# Nanobody mutations against a transcriptional regulator

A methionine amid arginines and histidines marks the binding site on this target, a transcriptional regulator. The binder is a nanobody (VHH). All structures and outcomes here are computed, with no affinity measurements behind them.

Target sequence: MPEAPPPAPTGDELLKVLSALGNPHRMRIVAALMESRNYVSALARLIGMGRPLLHMHLQRLEAAGLVAGTLEVAEDGKTVKYFDVTPFFYELTPRVVAQAAATITDTTETDRTAGRSAKEEAK

Starting nanobody: QLQLVESGGGLVQAGGSLRLSCTASGSLDFAGWFRQGPGKEREFVASIDWSDGSAYYVDSVKGRFTISRDNAKNTLYLQMNSLKSEDTAVYYCAAEFLSSPRGDFHWGKGTRVTVSS

A model of the two together, with the target as the first chain:
């Protein structure tokens, strides 16, 4: 368990985390990895999910910083990617949400090009 | 009824380019492209977060493929450049719709891409 509290997330970071966790399949993936870190094919069998879809879910979780993959060399010399949960911690209170909301980036939106995003908070 | 419809597949020579489209019947949250080559299992290719446009690619296509979206048309694209014979596959789009309960992904029926030498 980490001893130092993590820095408070920005609103953009918190939105990404909440979006990644706001899915029952991804919550179950995190729960399974809490029991034991695992590689994709074993995790897919454990959860009962096809490997391609699981790969997409893991990428979304990894992009949000909630899981991490590590390459390891197995005893047969082959490289295996293991996924594990990160030691993430998010306190969700009205105060935390209000503070995070103040940091949401708000830019004029027209079209989106690859690799650039702008968050519009007018809702 | 939530639907995803791919188009843009075809026959192309190695080194060529092709652009796939996937039109959604509603607003998307998260979307991606998958492919299934002859005798192979379906594999992940690329994904895009609909809110911020951030994209992710499998290593074998980085630098050659570009995923993008058009919010006004609810359309996902895959621009495929420098095509190789190993890119031959049926390409599927899949997405989470904003309105989808329980976060289930929906799948298109696929579009065939054949890369000849």
């Amino acid at each position: 368990m980490p001893e130092a509290p993590p820095p408070a997330p920005t609103g953009d970071e918190l939105l990404k985390v909440l979006s990644a966790l706001g899915n029952p399949h991804r919550m179950r993936i995190v729960a399974a990895l809490m029991e034991s870190r695992n590689y994709v094919s074993a995790l897919a069998r454990l959860i009962g999910m096809g490997r391609p879809l699981l790969h997409m879910h893991l990428q979304r979780l990894e992009a949000a910083g909630l899981v991490a993959g590590t390459l390891e060399v197995a005893e047969d010399g082959k490289t295996v990617k293991y996924f594990d949960v990160t030691p993430f911690f998010y306190e969700l209170t009205p105060r935390v949400v209000a503070q995070a909301a103040a940091t949401i980036t708000d830019t004029t939106e027209t079209d989106r090009t690859a690799g650039r995003s702008a968050k519009e908070e007018a809702k | 009824q939530l639907q995803l419809v791919e188009s843009g597949g075809g026959l192309v020579q190695a080194g060529g380019s092709l652009r796939l489209s996937c039109t959604a019947s509603g607003s998307l949250d998260f979307a991606g492209w998958f492919r299934q080559g002859p005798g192979k299992e379906r594999e992940f290719v690329a994904s895009i977060d609909w809110s911020d446009g951030s994209a992710y690619y499998v290593d074998s296509v980085k630098g050659r493929f570009t995923i993008s979206r058009d919010n006004a048309k609810n359309t996902l694209y895959l621009q495929m450049n420098s095509l190789k014979s190993e890119d031959t596959a049926v390409y599927y789009c899949a997405a989470e719709f904003l309105s989808s309960p329980r976060g289930d992904f929906h799948w298109g029926k696929g579009t065939r891409v054949t890369v000849s030498s």

Numbering is sequential along each chain rather than by an antibody scheme, and residues belong to the binder unless marked as the target's.

The methionine, target M56, lies in a helix and is initially covered by binder F30, F34, F44 and F105. Around it, D29, E41, D49, D52 and E96 pair with basic target side chains. Each variant is made from and compared with the baseline, the best design so far.

1. Following E96R, the nanobody is predicted to bind far less tightly. E96 forms salt bridges with target R26 and R60 and a hydrogen bond to target N23. Arginine reverses the charge, probably turning attraction into repulsion, and the variant has no reliable placement on the target. The starting design remains the baseline.

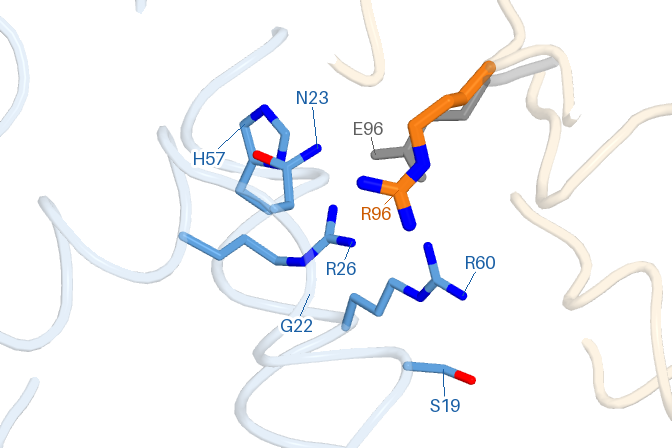
E96R laid onto the baseline pose, with the old side chain gray, the new one orange and target residues, including N23, R26 and R60, blue. Throughout, dashed lines are the polar contacts of just the one model drawn; the text counts only contacts that most of the models share.

2. Due to S51T+Y56E+F105L, the modelled interaction is undermined, and the set is dropped. S51 has no lasting contact, but Y56 rests against target Q59 and F105 against target L53, M56 and H57. Removing both rings plausibly costs packing, though the variant's pose is uncertain and no single mutation can be blamed.

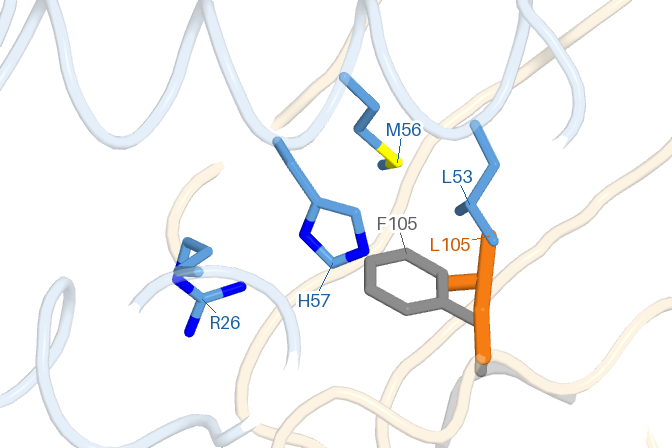
F105L laid onto the baseline pose beside target L53, M56 and H57.

3. G32H seems to hurt predicted binding badly and is discarded. G32 only grazes target M56, and with histidine no dependable complex emerges. A ring here may crowd the space that the methionine occupies among the binder's phenylalanines.

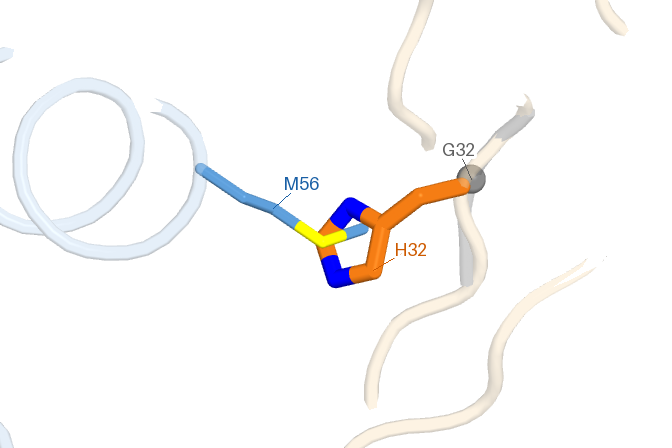
G32H overlaid on the baseline pose next to target M56.

4. Computed against the baseline, A31W+S54D+E96Y is strongly negative for binding. It puts a bulky ring where A31 skims target M56, replaces the serine that hydrogen-bonds to target K16, and removes the acid that pairs with target R26 and R60. Any of these could explain the lack of a convincing pose, and none is kept.

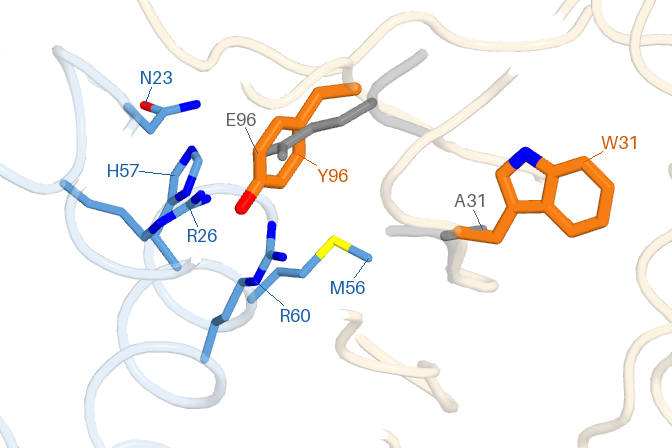
E96Y and A31W on the baseline pose, with target N23, R26, M56 and R60.

5. Following F30M+G32Y+Y56F, binding is expected to be much weaker, so the baseline stands. Beforehand, F30 lies against target M56 and R60, and Y56 against target Q59; the new contacts cannot be trusted. As with G32H, a ring replaces the glycine beside target M56, which fits crowding, although the other mutations may contribute.

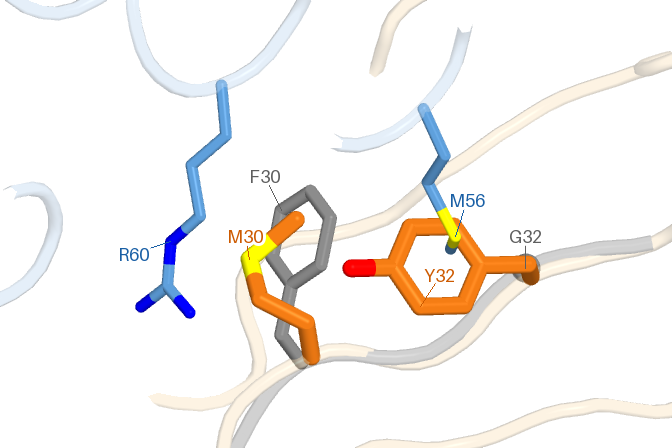
F30M and G32Y on the baseline pose, with target M56 and R60.

6. With G103T, the predicted interaction is essentially undisturbed. The backbone hydrogen bond from G103 to target N23, a loop residue, gives way to a glancing contact. Meanwhile D29 gains packing against target R60, and F30 and F44 against target Q59, perhaps offsetting the loss. Glycine stays.

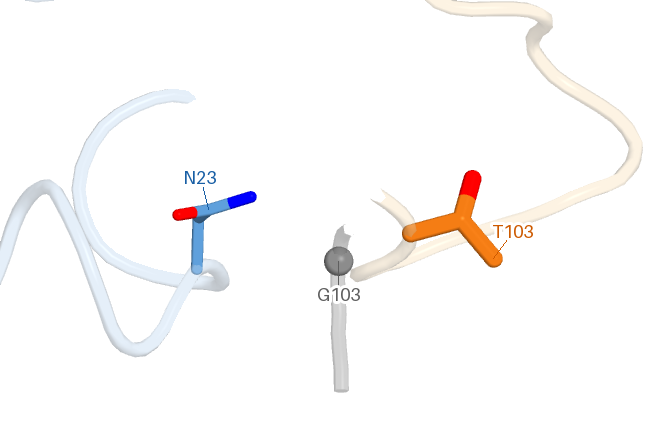
G103T beside target N23.

7. W50F seems to help predicted binding and becomes the baseline. Neither ring holds a steady contact with the target, but F34 now reaches target L53. The smaller side chain may let the hydrophobic face settle more closely, an indirect effect that the contacts only suggest.

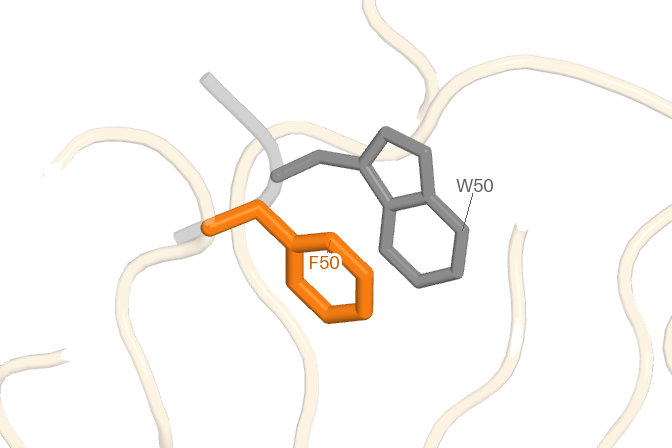
W50F, with no target residue near enough to draw.

8. Computed against the baseline, D29R+F30E+D52Q is positive for binding, and all three are carried forward. E30 trades the phenylalanine's packing for salt bridges with target R26 and R60. Position 29 loses its bridge to target R60, and position 52 its bridge to target K16, with Q52 only brushing target L15, K16 and S19. The pose shifts: D49 leaves target K16 for target R60, Y56 moves from target Q59 to target R60 and A63, and E96 releases target R26. An acid serving both arginines is an appealing explanation, but this variant does not isolate it.

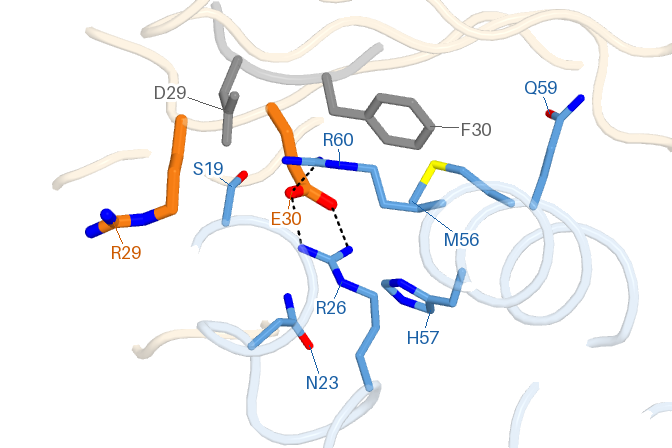
F30E and D29R with target residues including R26, M56 and R60.

9. Following E30F, the nanobody is predicted to bind less tightly, so E30 is retained. The restored phenylalanine lies against target R26 and R60 but cannot balance their charge. Hydrogen bonds from E96 to target N23 and from D104 to target H25 appear, as does F105 packing with target H57, while D49 and R102 lose packing. This single reversion supports a contribution from the glutamate itself.

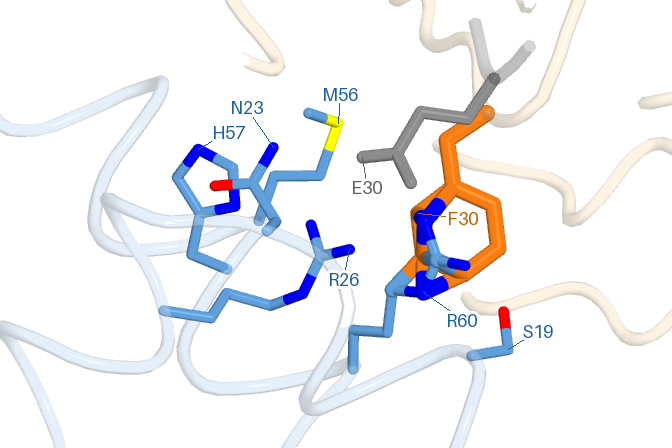
E30F with target R26, R60 and their neighbours.

10. Due to G103I, the modelled interaction is severely undermined, and the mutation is rejected. In the current pose, the backbone at 103 hydrogen-bonds to target H25; isoleucine keeps that bond and adds packing there. However, the binder shifts, D49 loses its salt bridge and packing with target R60, and Y57 loses its backbone hydrogen bond to target Q59. The local gain apparently costs fit elsewhere.

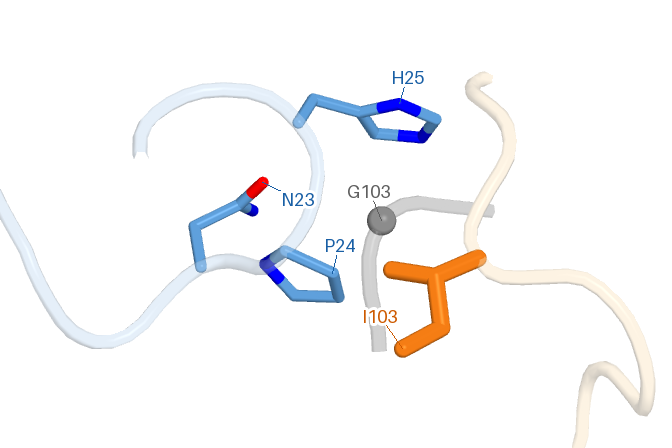
G103I beside target N23, P24 and H25.

11. R102Y seems binding-neutral in the prediction and is not adopted. Both side chains lean on target P24, and E96 regains its hydrogen bond to target N23. The proline presumably accepts either an aromatic ring or the nonpolar stem of arginine.

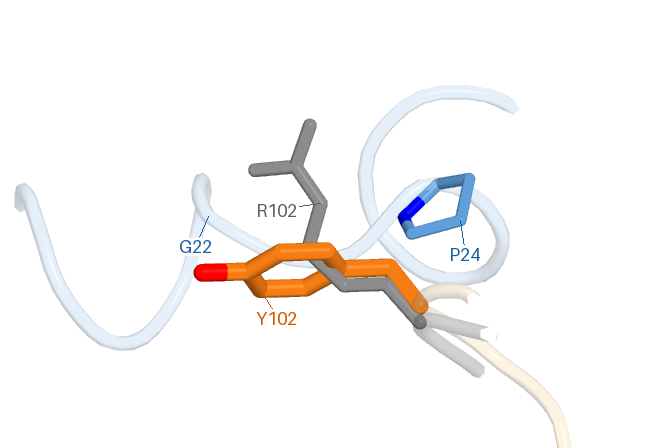
R102Y beside target G22 and P24.

12. Computed against the baseline, Y56L is positive for binding and is kept. Leucine preserves the tyrosine's contacts with target R60 and A63 and adds target Q59. Target R60 parts from D49 and instead hydrogen-bonds with S47 and with both the backbone and side chain of S54. The more compact leucine likely fits this helix better and leaves room for that network.

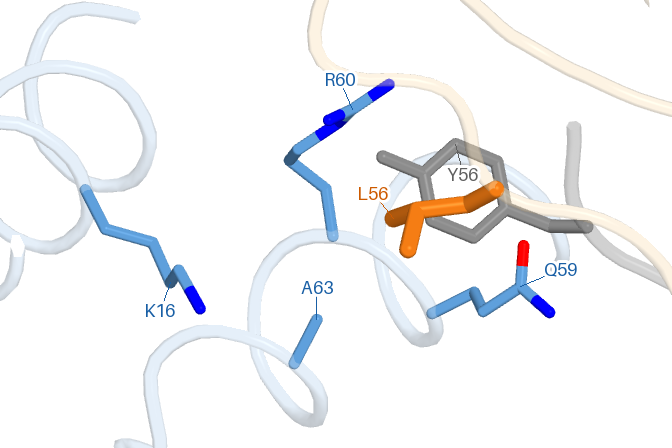
Y56L with target K16, Q59, R60 and A63.

13. Following G103H, the nanobody is expected to bind about as tightly as the baseline, which is unchanged. Histidine keeps the backbone bond to target H25 and nestles against target N23 and P24, while R102 adds a backbone bond to target H25. The extra contacts bring no clear benefit, but they suggest that size alone does not explain the isoleucine result.

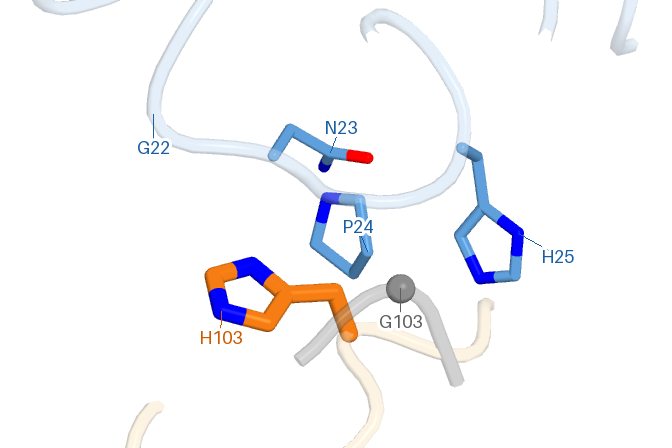
G103H with target G22, N23, P24 and H25.

14. Due to E30F, now made with L56 present, the predicted interaction is greatly weakened, and E30 stays. Its bridges to target R26 and R60 give way to ring contacts with target M56, Q59, R60 and A63. In the shifted pose E96 recovers target R26, but R29 comes up against the like charge of target R60. F34 also loses its packing with target L53, and F44 and S47 theirs with target M56. The glutamate thus appears to help align the whole interface.

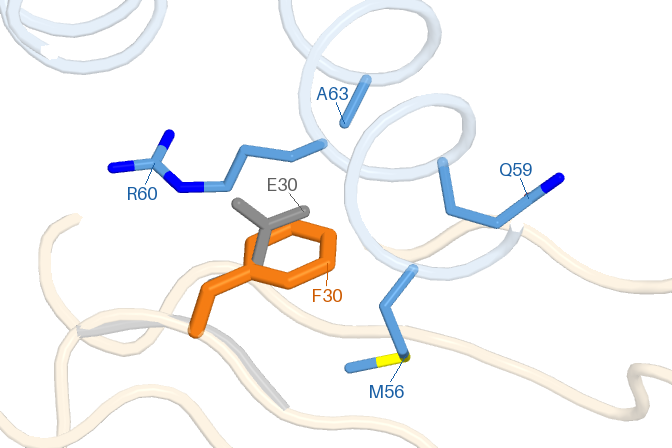
E30F with the old binder laid onto the new pose, beside target M56, Q59, R60 and A63.

15. E30Y seems to hurt modelled binding sharply and is set aside. No trustworthy pose is found. Like phenylalanine, tyrosine cannot form the salt bridges to target R26 and R60, and its hydroxyl is probably a poor substitute for a negative charge.

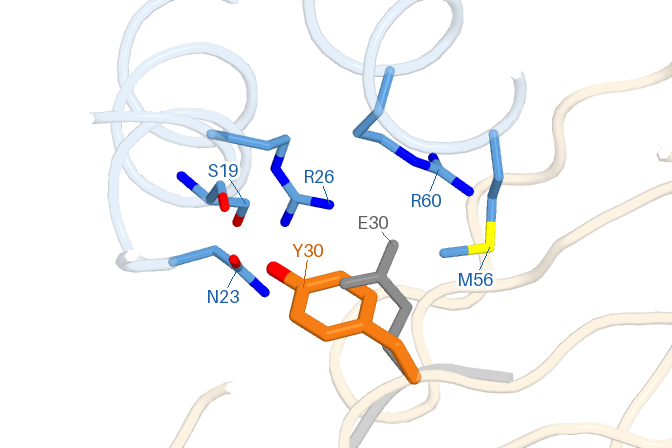
E30Y overlaid on the baseline pose near target R26, M56 and R60.

16. Computed against the baseline, Q52G is flat for binding, and Q52 remains. Its faint contacts with target L15 and S19 disappear, along with F44 packing against target Q59. This side chain seems to contribute little in the current pose.

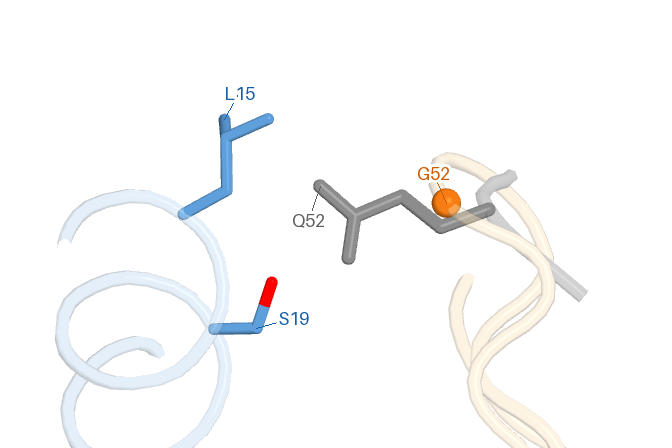
Q52G beside target L15 and S19.

17. Following L56H, binding is predicted to be far weaker, so leucine is retained. Histidine only skims target Q59, R60 and A63, where leucine sits snugly. The pose moves, and target R60 abandons its hydrogen bonds with S47 and S54 to pair with D49 again. Together with the tyrosine comparison, this suggests that the patch prefers an aliphatic side chain to a ring with polar groups.

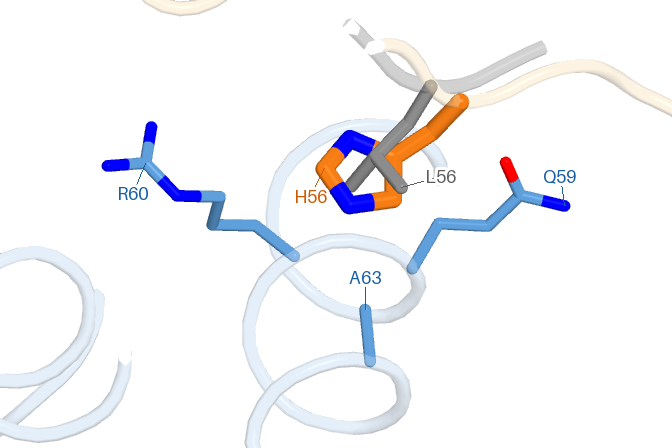
L56H with target Q59, R60 and A63.

The best design overall is variant 12, carrying D29R+F30E+W50F+D52Q+Y56L. It is predicted to bind far better than the start, with a confidently modelled interface.

Final nanobody: QLQLVESGGGLVQAGGSLRLSCTASGSLREAGWFRQGPGKEREFVASIDFSQGSALYVDSVKGRFTISRDNAKNTLYLQMNSLKSEDTAVYYCAAEFLSSPRGDFHWGKGTRVTVSS

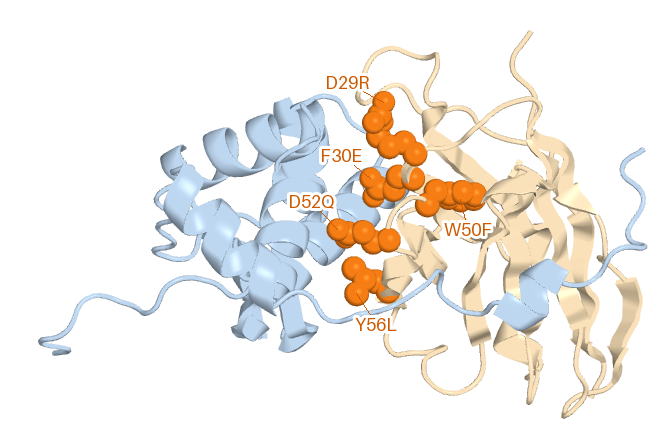
The final complex, with the target pale blue, the binder pale orange and the mutated side chains as orange spheres.

## What the target wants from a binder

The predictions favor a hydrophobic centre bordered by acids. F34, F44 and F105 surround target M56 and extend over target P52, L53, H55, H57 and Q59. E30 bridges target R26 and R60, while E41 pairs with target R51. Leucine is the preferred residue among those tried at 56, accompanied by hydrogen bonds from S47 and S54 to target R60. Phenylalanine is favored over tryptophan at 50, apparently indirectly. Positions 52 and 102 look more permissive, tolerating glycine and tyrosine respectively.

The predictions disfavor aromatic replacements for E30, histidine at 56 and, at least in the starting pose, arginine at 96 or a ring at 32. Glycine suffices at 103, where threonine and histidine add nothing clear and isoleucine is best avoided.